# An antibody Fv against a putative transcriptional regulator

The starting design was an antibody Fv whose heavy chain (HC) and light chain (LC) sat across a largely helical patch of a putative transcriptional regulator. All structures and binding effects described here were computed, and none was measured.

Target sequence: MNKKYNLFPKLIECRELLGYTQSDMADIAGVSPETYKKHERGLFDFRLTEMLAIQENVNDELQTNLTLDELFRIEKIV

Starting design: VH: EVQLVESGGGLVQPGGSLRLSCAASGFTFLLYPMHWVRQAPGKGLEWVGWILASSGKTDYADSVKGRFTISADTSKNTAYLQMNSLRAEDTAVYYCARGWGRFRYWGQGTLVTVSS VL: DIQMTQSPSSLSASVGDRVTITCRASQDISGRLAWYQQKPGKAPKLLIYSASYLQSGVPSRFSGSGSGTDFTLTISSLQPEDFATYYCQQSKSKLRTFGQGTKVEIK

Backbone model:
């Protein structure tokens, strides 16, 4: 568990804006819902292929050009 | 440009079968569930079911379970609705729609009439 | 299954009136609600998603609000082109459901 970081603030913002559940995100990424929940909690790293699928969906749905860095950024608390 | 085009509607007798198609273009087909939504004449919208082509996951409304099957052909970017054991109450305009939390894109619909 | 109940089933209003349509879910849907407008012979058109976010290209007189189980679509100043049937739809469940619709007639 990575308590020093605000984990994936932009990813979560986009998920909530689009009305996606974590289960929806799991389906986009091609993983189980349980695995996706662990990703957002920082317990397991996203694989590159998972991130690319999420990026394409989010950018198309929001009509944006977010980079992987922007979308999957973690922010250090303090 | 995202486009969804339904086809395959027509007149069919009760107990018959019909297959509808939804040809999709302008987006990455595998990343979005495709939905079927129907509307009986003068009635409201009824969700029928969905498929996510990348996994093959489907779900159906109780009213059509066991009679309808949704499939997809990713090489053609096309979703299908196979309708079996058709009943008069299945008479409706059938729409396909794309989306996870919202249906931003809809086809124009195809009419299915189930009548003797 | 999550049931969606709209109220009223129909209403009549004059051009310029403020119109309010409500949608009640049978359980908490975490704001995963969309509103659609449908005119006769046409496919539904998305107006509002995630309860309160206006879809691009939709006039600002449309707004959505609510949380939990109770949601509202408001048209602040009804126009002649707003004569239509309006539907809410939840996406909390993979089994999507629509409200029964509200027909808005302009007097």
């Amino acid at each position: 568990m990575n308590k020093k970081y605000n984990l994936f603030p932009k990813l979560i913002e986009c998920r909530e804006l689009l009305g996606y559940t974590q289960s929806d995100m799991a389906d986009i990424a091609g993983v189980s819902p349980e695995t996706y929940k662990k990703h957002e909690r920082g317990l397991f790293d996203f694989r590159l292929t998972e991130m690319l699928a999420i990026q394409e969906n989010v950018n198309d749905e929001l009509q944006t050009n977010l980079t992987l860095d922007e979308l999957f950024r973690i922010e250090k608390i303090v | 440009e995202v486009q969804l085009v339904e086809s395959g509607g027509g007149l069919v007798q009760p107990g018959g079968s019909l297959r509808l198609s939804c040809a999709a273009s302008g987006f990455t087909f595998l990343l979005y569930p495709m939905h079927w939504v129907r509307q009986a004449p003068g009635k409201g919208l009824e969700w029928v079911g969905w498929i996510l082509a990348s996994s093959g996951k489907t779900d159906y409304a109780d009213s059509v379970k066991g009679r309808f099957t949704i499939s997809a052909d990713t090489s053609k970017n096309t979703a299908y609705l196979q309708m079996n054991s058709l009943r008069a109450e299945d008479t409706a305009v059938y729409y396909c729609a794309r989306g996870w939390g919202r249906f931003r894109y809809w086809g124009q619909g195809t009419l299915v009439t189930v009548s003797s | 299954d999550i049931q969606m109940t709209q109220s009223p089933s129909s209403l009549s209003a004059s051009v310029g009136d403020r119109v309010t349509i409500t949608c009640r879910a049978s359980q908490d849907i975490s704001g995963r609600l969309a509103w659609y407008q449908q005119k006769p012979g046409k496919a539904p058109k998305l107006l509002i998603y995630s309860a309160s976010y206006l879809q691009s290209g939709v006039p600002s007189r449309f707004s959505g609000s609510g949380s939990g189980t109770d949601f509202t679509l408001t048209i602040s100043s009804l126009q002649p082109e707003d004569f239509a049937t309006y539907y809410c739809q939840q996406s909390k469940s993979k089994l999507r459901t629509f409200g029964q619709g509200t027909k808005v007639e302009i007097k």

Numbering runs sequentially along each chain, and residues without an HC or LC label belong to the target.

In CDR-H3, HC Trp100 lay against Tyr20, Asp24, Asp27 and Ile28, while HC Arg98 and HC Arg102 paired with the acidic patch of Asp60 and Glu61. CDR-H1 ran along the helix from Ala53 to Glu61, and in CDR-H2, HC Lys57 formed a salt bridge with Asp27. The light chain met Leu17 and Gly19.

## CDR-H3 and the surface around Tyr20

The first candidate combined HC Thr28Asn, HC Lys57Arg, HC Trp100Glu and LC Ser50Leu, which in silico lowered affinity sharply. No reliable pose emerged. The original residues had hydrogen-bonded to Glu56, paired with Asp27, covered the Tyr20 surface and bonded to the Leu17 backbone, respectively. Replacing an aromatic ring with a carboxylate beside Asp24 and Asp27 was a plausible cause, though the four substitutions could not be separated.

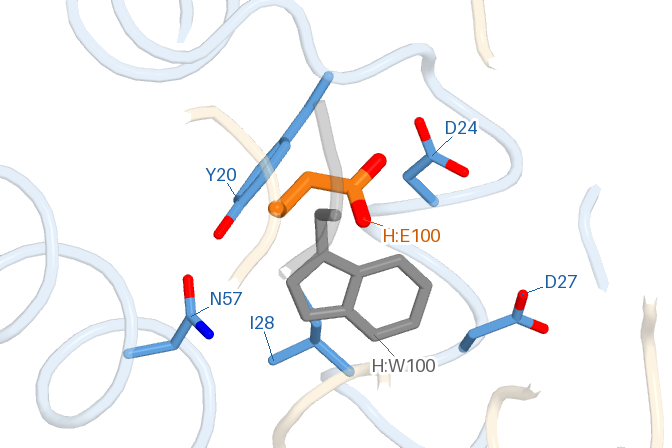
HC Trp100Glu near Tyr20, Asp24, Asp27 and Ile28, with the old side chain gray, the new one orange and target residues blue. Only one of the repeated predictions is pictured each time, with dashes for its possible hydrogen bonds; a bond that most other predictions lack is treated as absent in the text.

HC Trp100Ser with LC Tyr53Gln was flagged for a large predicted loss of affinity, and the complex could not be modelled with confidence. Serine is too small to span Tyr20 and Ile28 as tryptophan had, and glutamine lacks the ring that had rested on Leu17. Lost packing at either site could have been responsible.

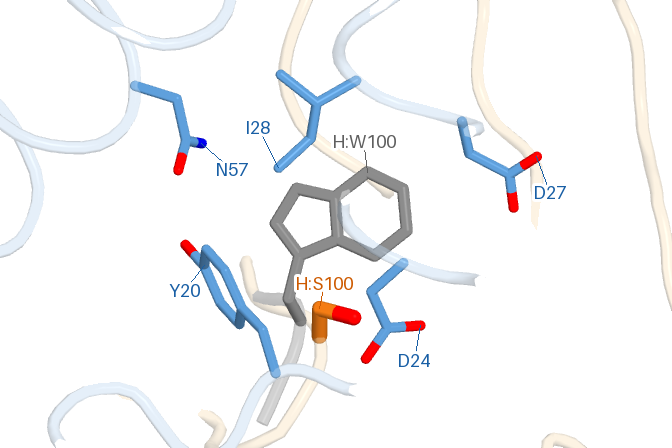
HC Trp100Ser, laid onto the earlier pose, near Tyr20, Asp24, Asp27 and Ile28.

HC Trp100Phe with HC Gly101Gln was predicted to favor complex formation strongly. HC Phe100 covered the same residues as tryptophan with a smaller ring. Where glycine had only grazed the target, HC Gln101 lay against Gly19 and hydrogen-bonded to Asp24. The bond to the Leu17 backbone passed from LC Ser50 to LC Tyr49. Keeping an aromatic contact while adding a polar one may explain the gain. Both substitutions were carried forward in what became the best design so far.

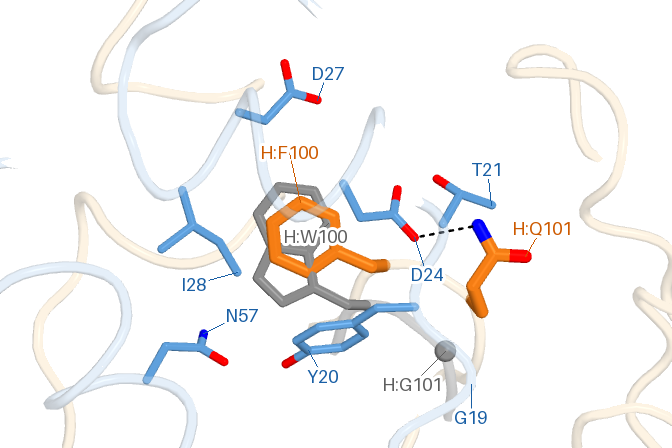
HC Trp100Phe and HC Gly101Gln with Gly19, Tyr20, Asp24, Asp27 and Ile28.

## CDR-H1 and CDR-H2 along the helices

For HC Phe27Leu with HC Leu52Phe, the computed outcome was a much less stable complex than the best design so far. HC Phe52 reached Ile28 as well as Asp27, while HC Leu27 gave up a faint contact with Asp60. The binder shifted, losing hydrogen bonds from HC Thr28 to Glu56 and from the HC Leu31 backbone to Asn57. Added bulk may have displaced it, or the smaller leucine may have supported CDR-H1 less well.

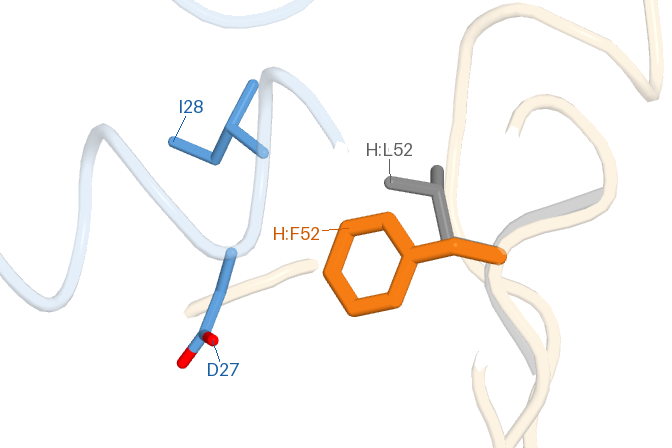
HC Leu52Phe beside Asp27 and Ile28, with the old binder laid onto the new pose.

When HC Leu31Glu and HC Lys57Arg were made together, predicted binding fell steeply. HC Leu31 had nestled against Ala53, Glu56 and Asn57, whereas glutamate lost that packing and brought a negative charge close to Glu56. HC Arg57 kept the salt bridge with Asp27, so the contacts pointed toward repulsion at HC position 31, without clearing the arginine.

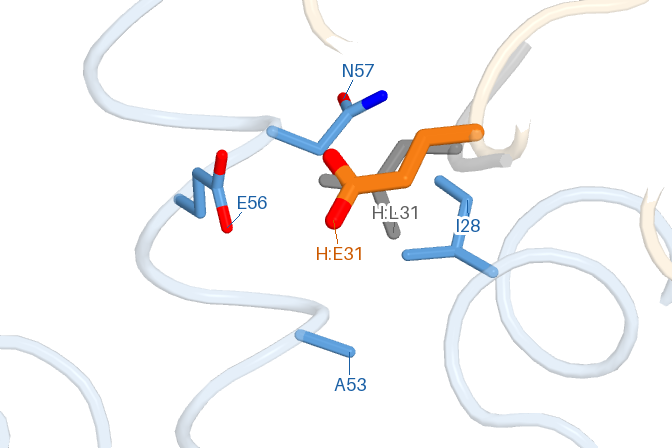
HC Leu31Glu near Ala53, Glu56 and Asn57.

The variant with HC Leu31Val and LC Ser50Glu was expected to be far less able to bind, and it found no dependable pose. Valine is hydrophobic but shorter than leucine and may not have reached the helix. Glutamate also added a charge where serine had only brushed Gly19, so either substitution could have mattered.

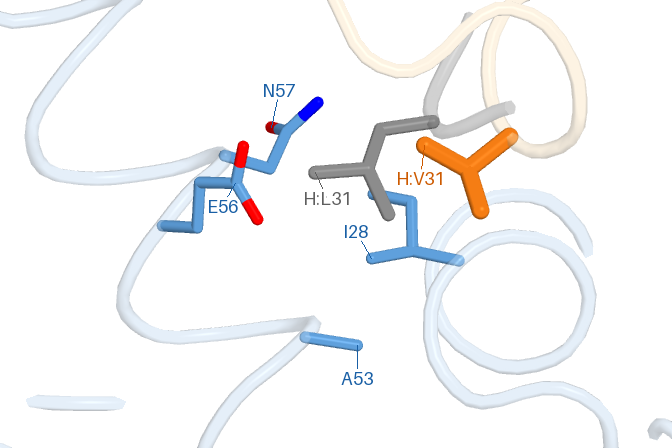
HC Leu31Val near Ala53, Glu56 and Asn57.

## CDR-H3 and the light-chain edge

In silico, HC Gln101Gly with LC Gln55Glu lowered affinity. Returning to glycine removed the hydrogen bond to Asp24 and most of the contact with Gly19, and LC Arg32 ended up near the like-charged Arg15. LC position 55 made no lasting contact in either form. This suggested that HC Gln101 was useful, although an indirect effect of the new charge remained possible.

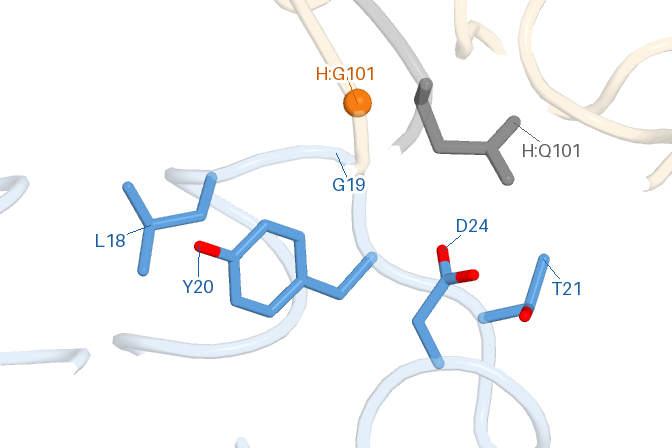
HC Gln101Gly near Leu18, Gly19, Tyr20 and Asp24.

HC Phe100Tyr with LC Ser50Pro drew a flag for a predicted loss of affinity. Tyrosine covered the same residues as phenylalanine, and proline only skimmed Glu16, Leu17 and Gly19. Elsewhere, HC Arg104 gained contact with Gln63, but the HC Leu31 backbone bond to Asn57 was lost, as was the contact of LC Arg32 with Thr21. The local contacts did not explain the decline.

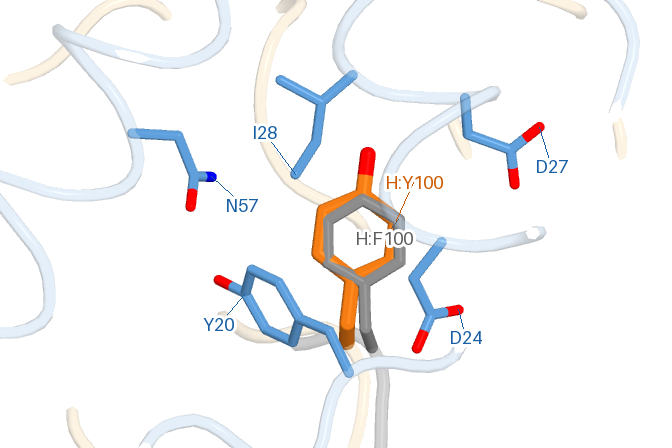
HC Phe100Tyr against Tyr20, Asp24, Asp27 and Ile28.

Together, HC Tyr32Glu, HC Arg102Leu, HC Arg104His and LC Tyr53Lys were predicted to disfavor complex formation strongly, leaving no credible pose. HC Tyr32 had hydrogen-bonded to Asp60 and Glu61, both arginines had engaged Glu61, and LC Tyr53 had rested on Leu17. Removing positive charges while adding a negative one probably suited the acidic patch poorly.

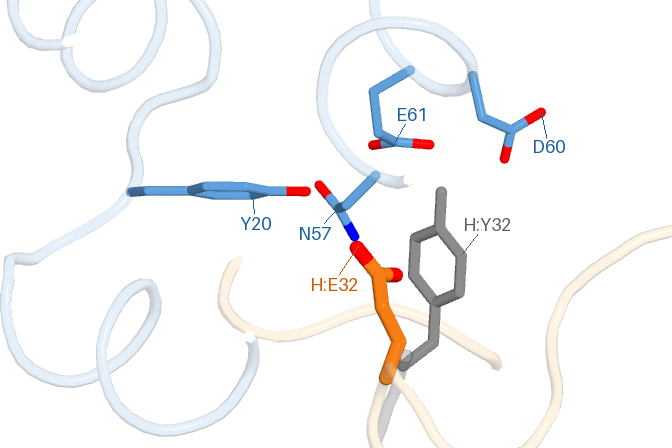
HC Tyr32Glu, laid onto the earlier pose, near Asn57, Asp60 and Glu61.

## Asp27 and the flanking contacts

The modelled outcome of HC Lys57Arg with LC Tyr53Phe was a greatly destabilized complex. The Asp27 salt bridge dwindled to a faint touch, and LC Phe53 did not hold the contact with Leu17. The pose moved, with HC Tyr32 replacing HC Thr28 as the partner of Glu56. Two chemically conservative substitutions had thus coincided with lost contacts on both chains.

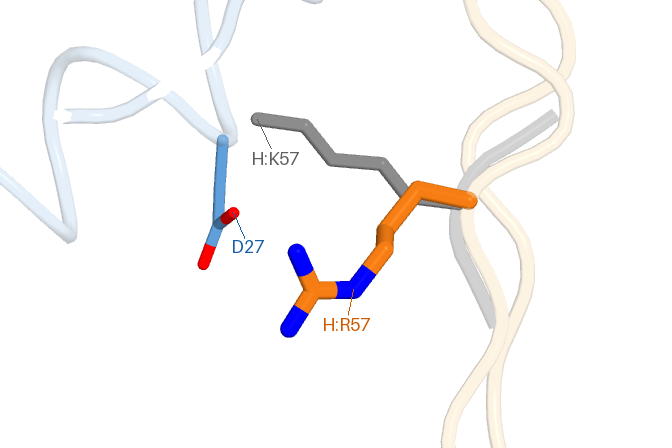
HC Lys57Arg beside Asp27, with the old binder laid onto the new pose.

With HC Lys57Arg and HC Phe100Asn, predicted binding dropped heavily, and the binder could not be placed reliably. Both original residues had contacted Asp27. Asparagine, small and polar, was unlikely to replace a ring spanning Tyr20 and Ile28, though the arginine may have shared responsibility.

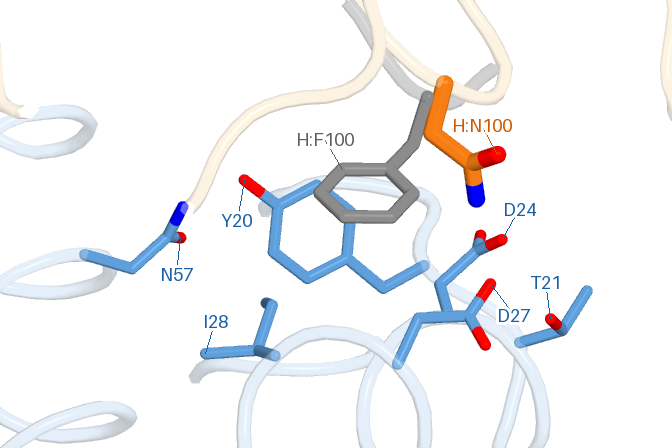
HC Phe100Asn, laid onto the earlier pose, near Tyr20, Asp24, Asp27 and Ile28.

A candidate carrying HC Leu52Val, HC Arg102Leu, HC Arg104Gln and LC Arg32Ile was predicted to be much less able to bind. Its placement was uncertain. It shortened a side chain that had touched Asp27 and removed three arginines, which had bonded to Glu61 or to the Gly19 backbone. Losing so much positive charge against an acidic surface may have been costly.

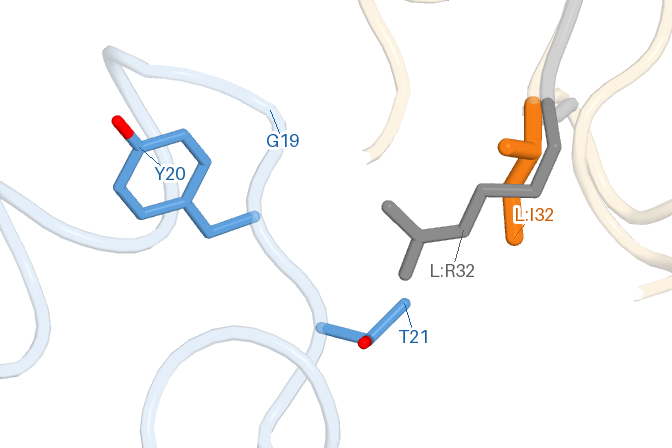
LC Arg32Ile, laid onto the earlier pose, near Gly19, Tyr20 and Thr21.

In silico, HC Leu31Phe, LC Arg32Ile, LC Ser50Asn and LC Lys94His together cut affinity substantially. HC Phe31 reached Leu52 but left Asn57. LC Ile32 could not donate arginine's side-chain hydrogen bond to Gly19, LC Asn50 made no steady contact, and LC His94 lost the salt bridge that lysine had made with Asp27. In the shifted pose, HC Arg98 also parted from Glu61. The new packing apparently did not repay these polar losses.

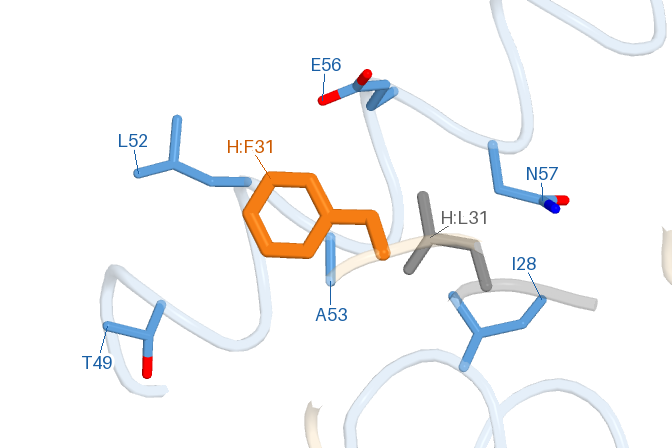
HC Leu31Phe near Leu52, Ala53, Glu56 and Asn57.

HC Lys57Arg with HC Arg104Asn was flagged for a steep computed loss of affinity. The salt bridge with Asp27 survived, but the shorter HC Asn104 lost the hydrogen bond to the Glu61 backbone and only grazed Asp60, and the pose moved. HC Lys57Arg had appeared only in poorly faring candidates, but never alone, so its own cost stayed unknown.

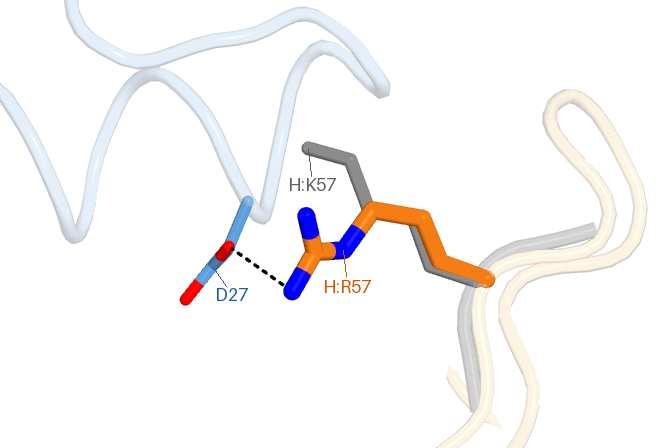
HC Lys57Arg next to Asp27, with the old binder laid onto the new pose.

HC Phe100Leu with LC Ser50Ala was expected to disfavor complex formation heavily, and no convincing pose was found. Since LC Ser50 had made only slight contact with Gly19, the loss of the ring was the likelier cause. Hydrophobicity alone seemed insufficient at HC position 100, where only aromatic residues had given well-defined complexes.

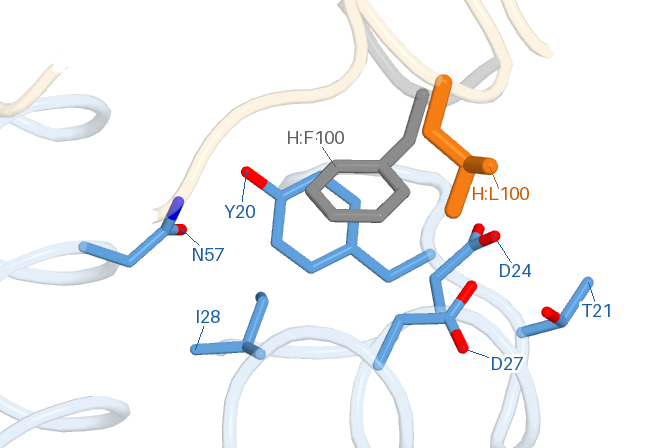
HC Phe100Leu, laid onto the earlier pose, near Tyr20, Asp24, Asp27 and Ile28.

## CDR-H2 and the base of CDR-H3

For HC Leu52Thr, HC Ser54Ile, HC Arg102Phe and HC Phe103Trp, the predicted outcome was a far more stable complex. HC Thr52 eased away from Asp27, and HC Ile54 settled against Ala29 and Thr49, where serine had merely brushed Asp27. HC Phe102 traded the salt bridge with Glu61 for packing and a backbone hydrogen bond. HC position 103 made no steady target contact before or after.

The pose shifted, bringing HC Leu31 onto Leu52 and HC Tyr32 onto Glu56, but weaker candidates had gained those contacts too. The new hydrophobic packing was a more plausible explanation, although no single substitution could be credited. All four were carried forward in the new best design so far.

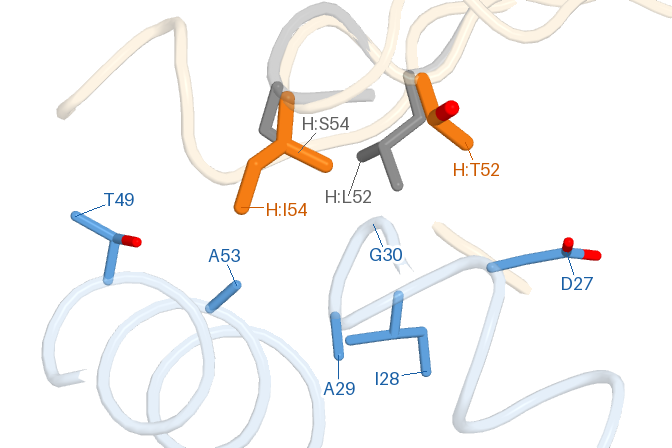
HC Ser54Ile and HC Leu52Thr near Asp27, Ala29 and Thr49, with the old binder laid onto the new pose.

When HC Arg98Lys, HC Gly99Arg, HC Arg104Asn and LC Arg32Asn were introduced, predicted binding went down sharply, with no trustworthy pose. HC Arg98 and HC Arg104 had held the side chain and backbone of Asp60, which HC Gly99 also skimmed, and LC Arg32 had linked Gly19 and Asp24. The shorter replacements may not have reached these partners, and an arginine in place of glycine may have crowded the loop.

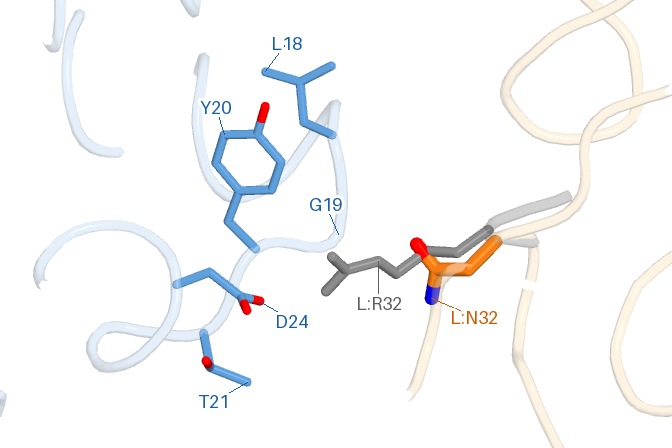
LC Arg32Asn, laid onto the earlier pose, near Gly19, Tyr20 and Asp24.

The variant with HC Trp50Ser and HC Ile54Leu was expected to be less able to bind. Serine lost tryptophan's contact with Asp27, and leucine lost isoleucine's hold on Ala29 and Thr49. The binder moved, drawing HC Phe100 toward Asp60 and Glu61 and pulling HC Leu31 off Leu52 and Ala53. CDR-H2 seemed to help fix the orientation, though either substitution could have loosened it.

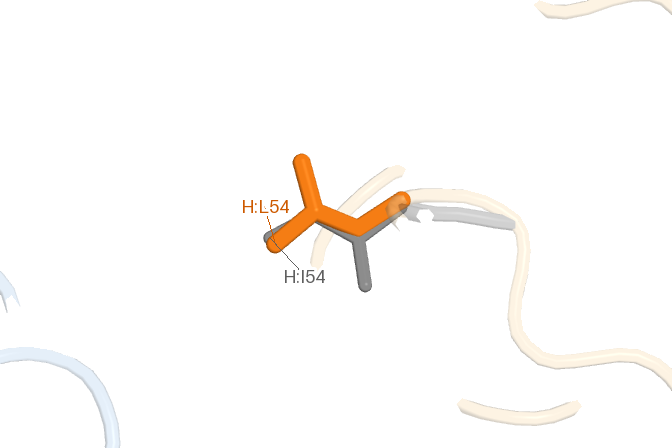
HC Ile54Leu, with the old binder laid onto the new pose and no target residue close enough to be drawn.

## The assembled interface

The best design overall carried HC Leu52Thr, Ser54Ile, Trp100Phe, Gly101Gln, Arg102Phe and Phe103Trp, with the light chain unchanged. Its interface was modelled with confidence, and it was predicted to bind far better than the starting design.

Final design: VH: EVQLVESGGGLVQPGGSLRLSCAASGFTFLLYPMHWVRQAPGKGLEWVGWITAISGKTDYADSVKGRFTISADTSKNTAYLQMNSLRAEDTAVYYCARGFQFWRYWGQGTLVTVSS VL: DIQMTQSPSSLSASVGDRVTITCRASQDISGRLAWYQQKPGKAPKLLIYSASYLQSGVPSRFSGSGSGTDFTLTISSLQPEDFATYYCQQSKSKLRTFGQGTKVEIK

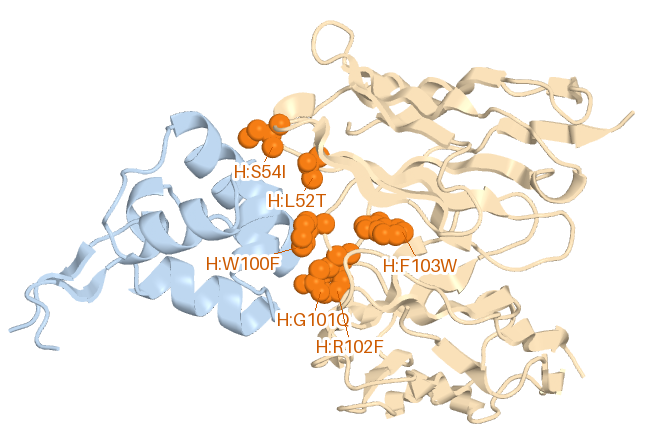
The whole final complex, with the target pale blue, the binder pale orange and side chains that differ from the start as orange spheres.

The predictions favored an aromatic ring at HC position 100, with phenylalanine covering Tyr20, Asp24 and Ile28. Beside it they favored a side chain able to hydrogen-bond, HC Gln101, which in the final pose reached Glu61 and the Leu18 backbone. Around this center, HC Leu31 and HC Tyr32 fitted the helix bearing Glu56, HC Ile54 supplied hydrophobic contact with Ala29 and Thr49, HC Trp50 rested on Asp27, and HC Phe102 lay against Glu61.

The acidic residues were best met by long, positively charged side chains: HC Lys57 at Asp27, LC Lys94 at Asp24 and Asp27, LC Arg32 at Asp24, and HC Arg98 and HC Arg104 at Asp60. Because substitutions always came in groups, each preference remained an inference. On that evidence, the predictions argued against non-aromatic residues at HC position 100, carboxylates at HC positions 31 and 32, shortening these basic side chains, and assuming that a conservative exchange such as HC Lys57Arg would be harmless.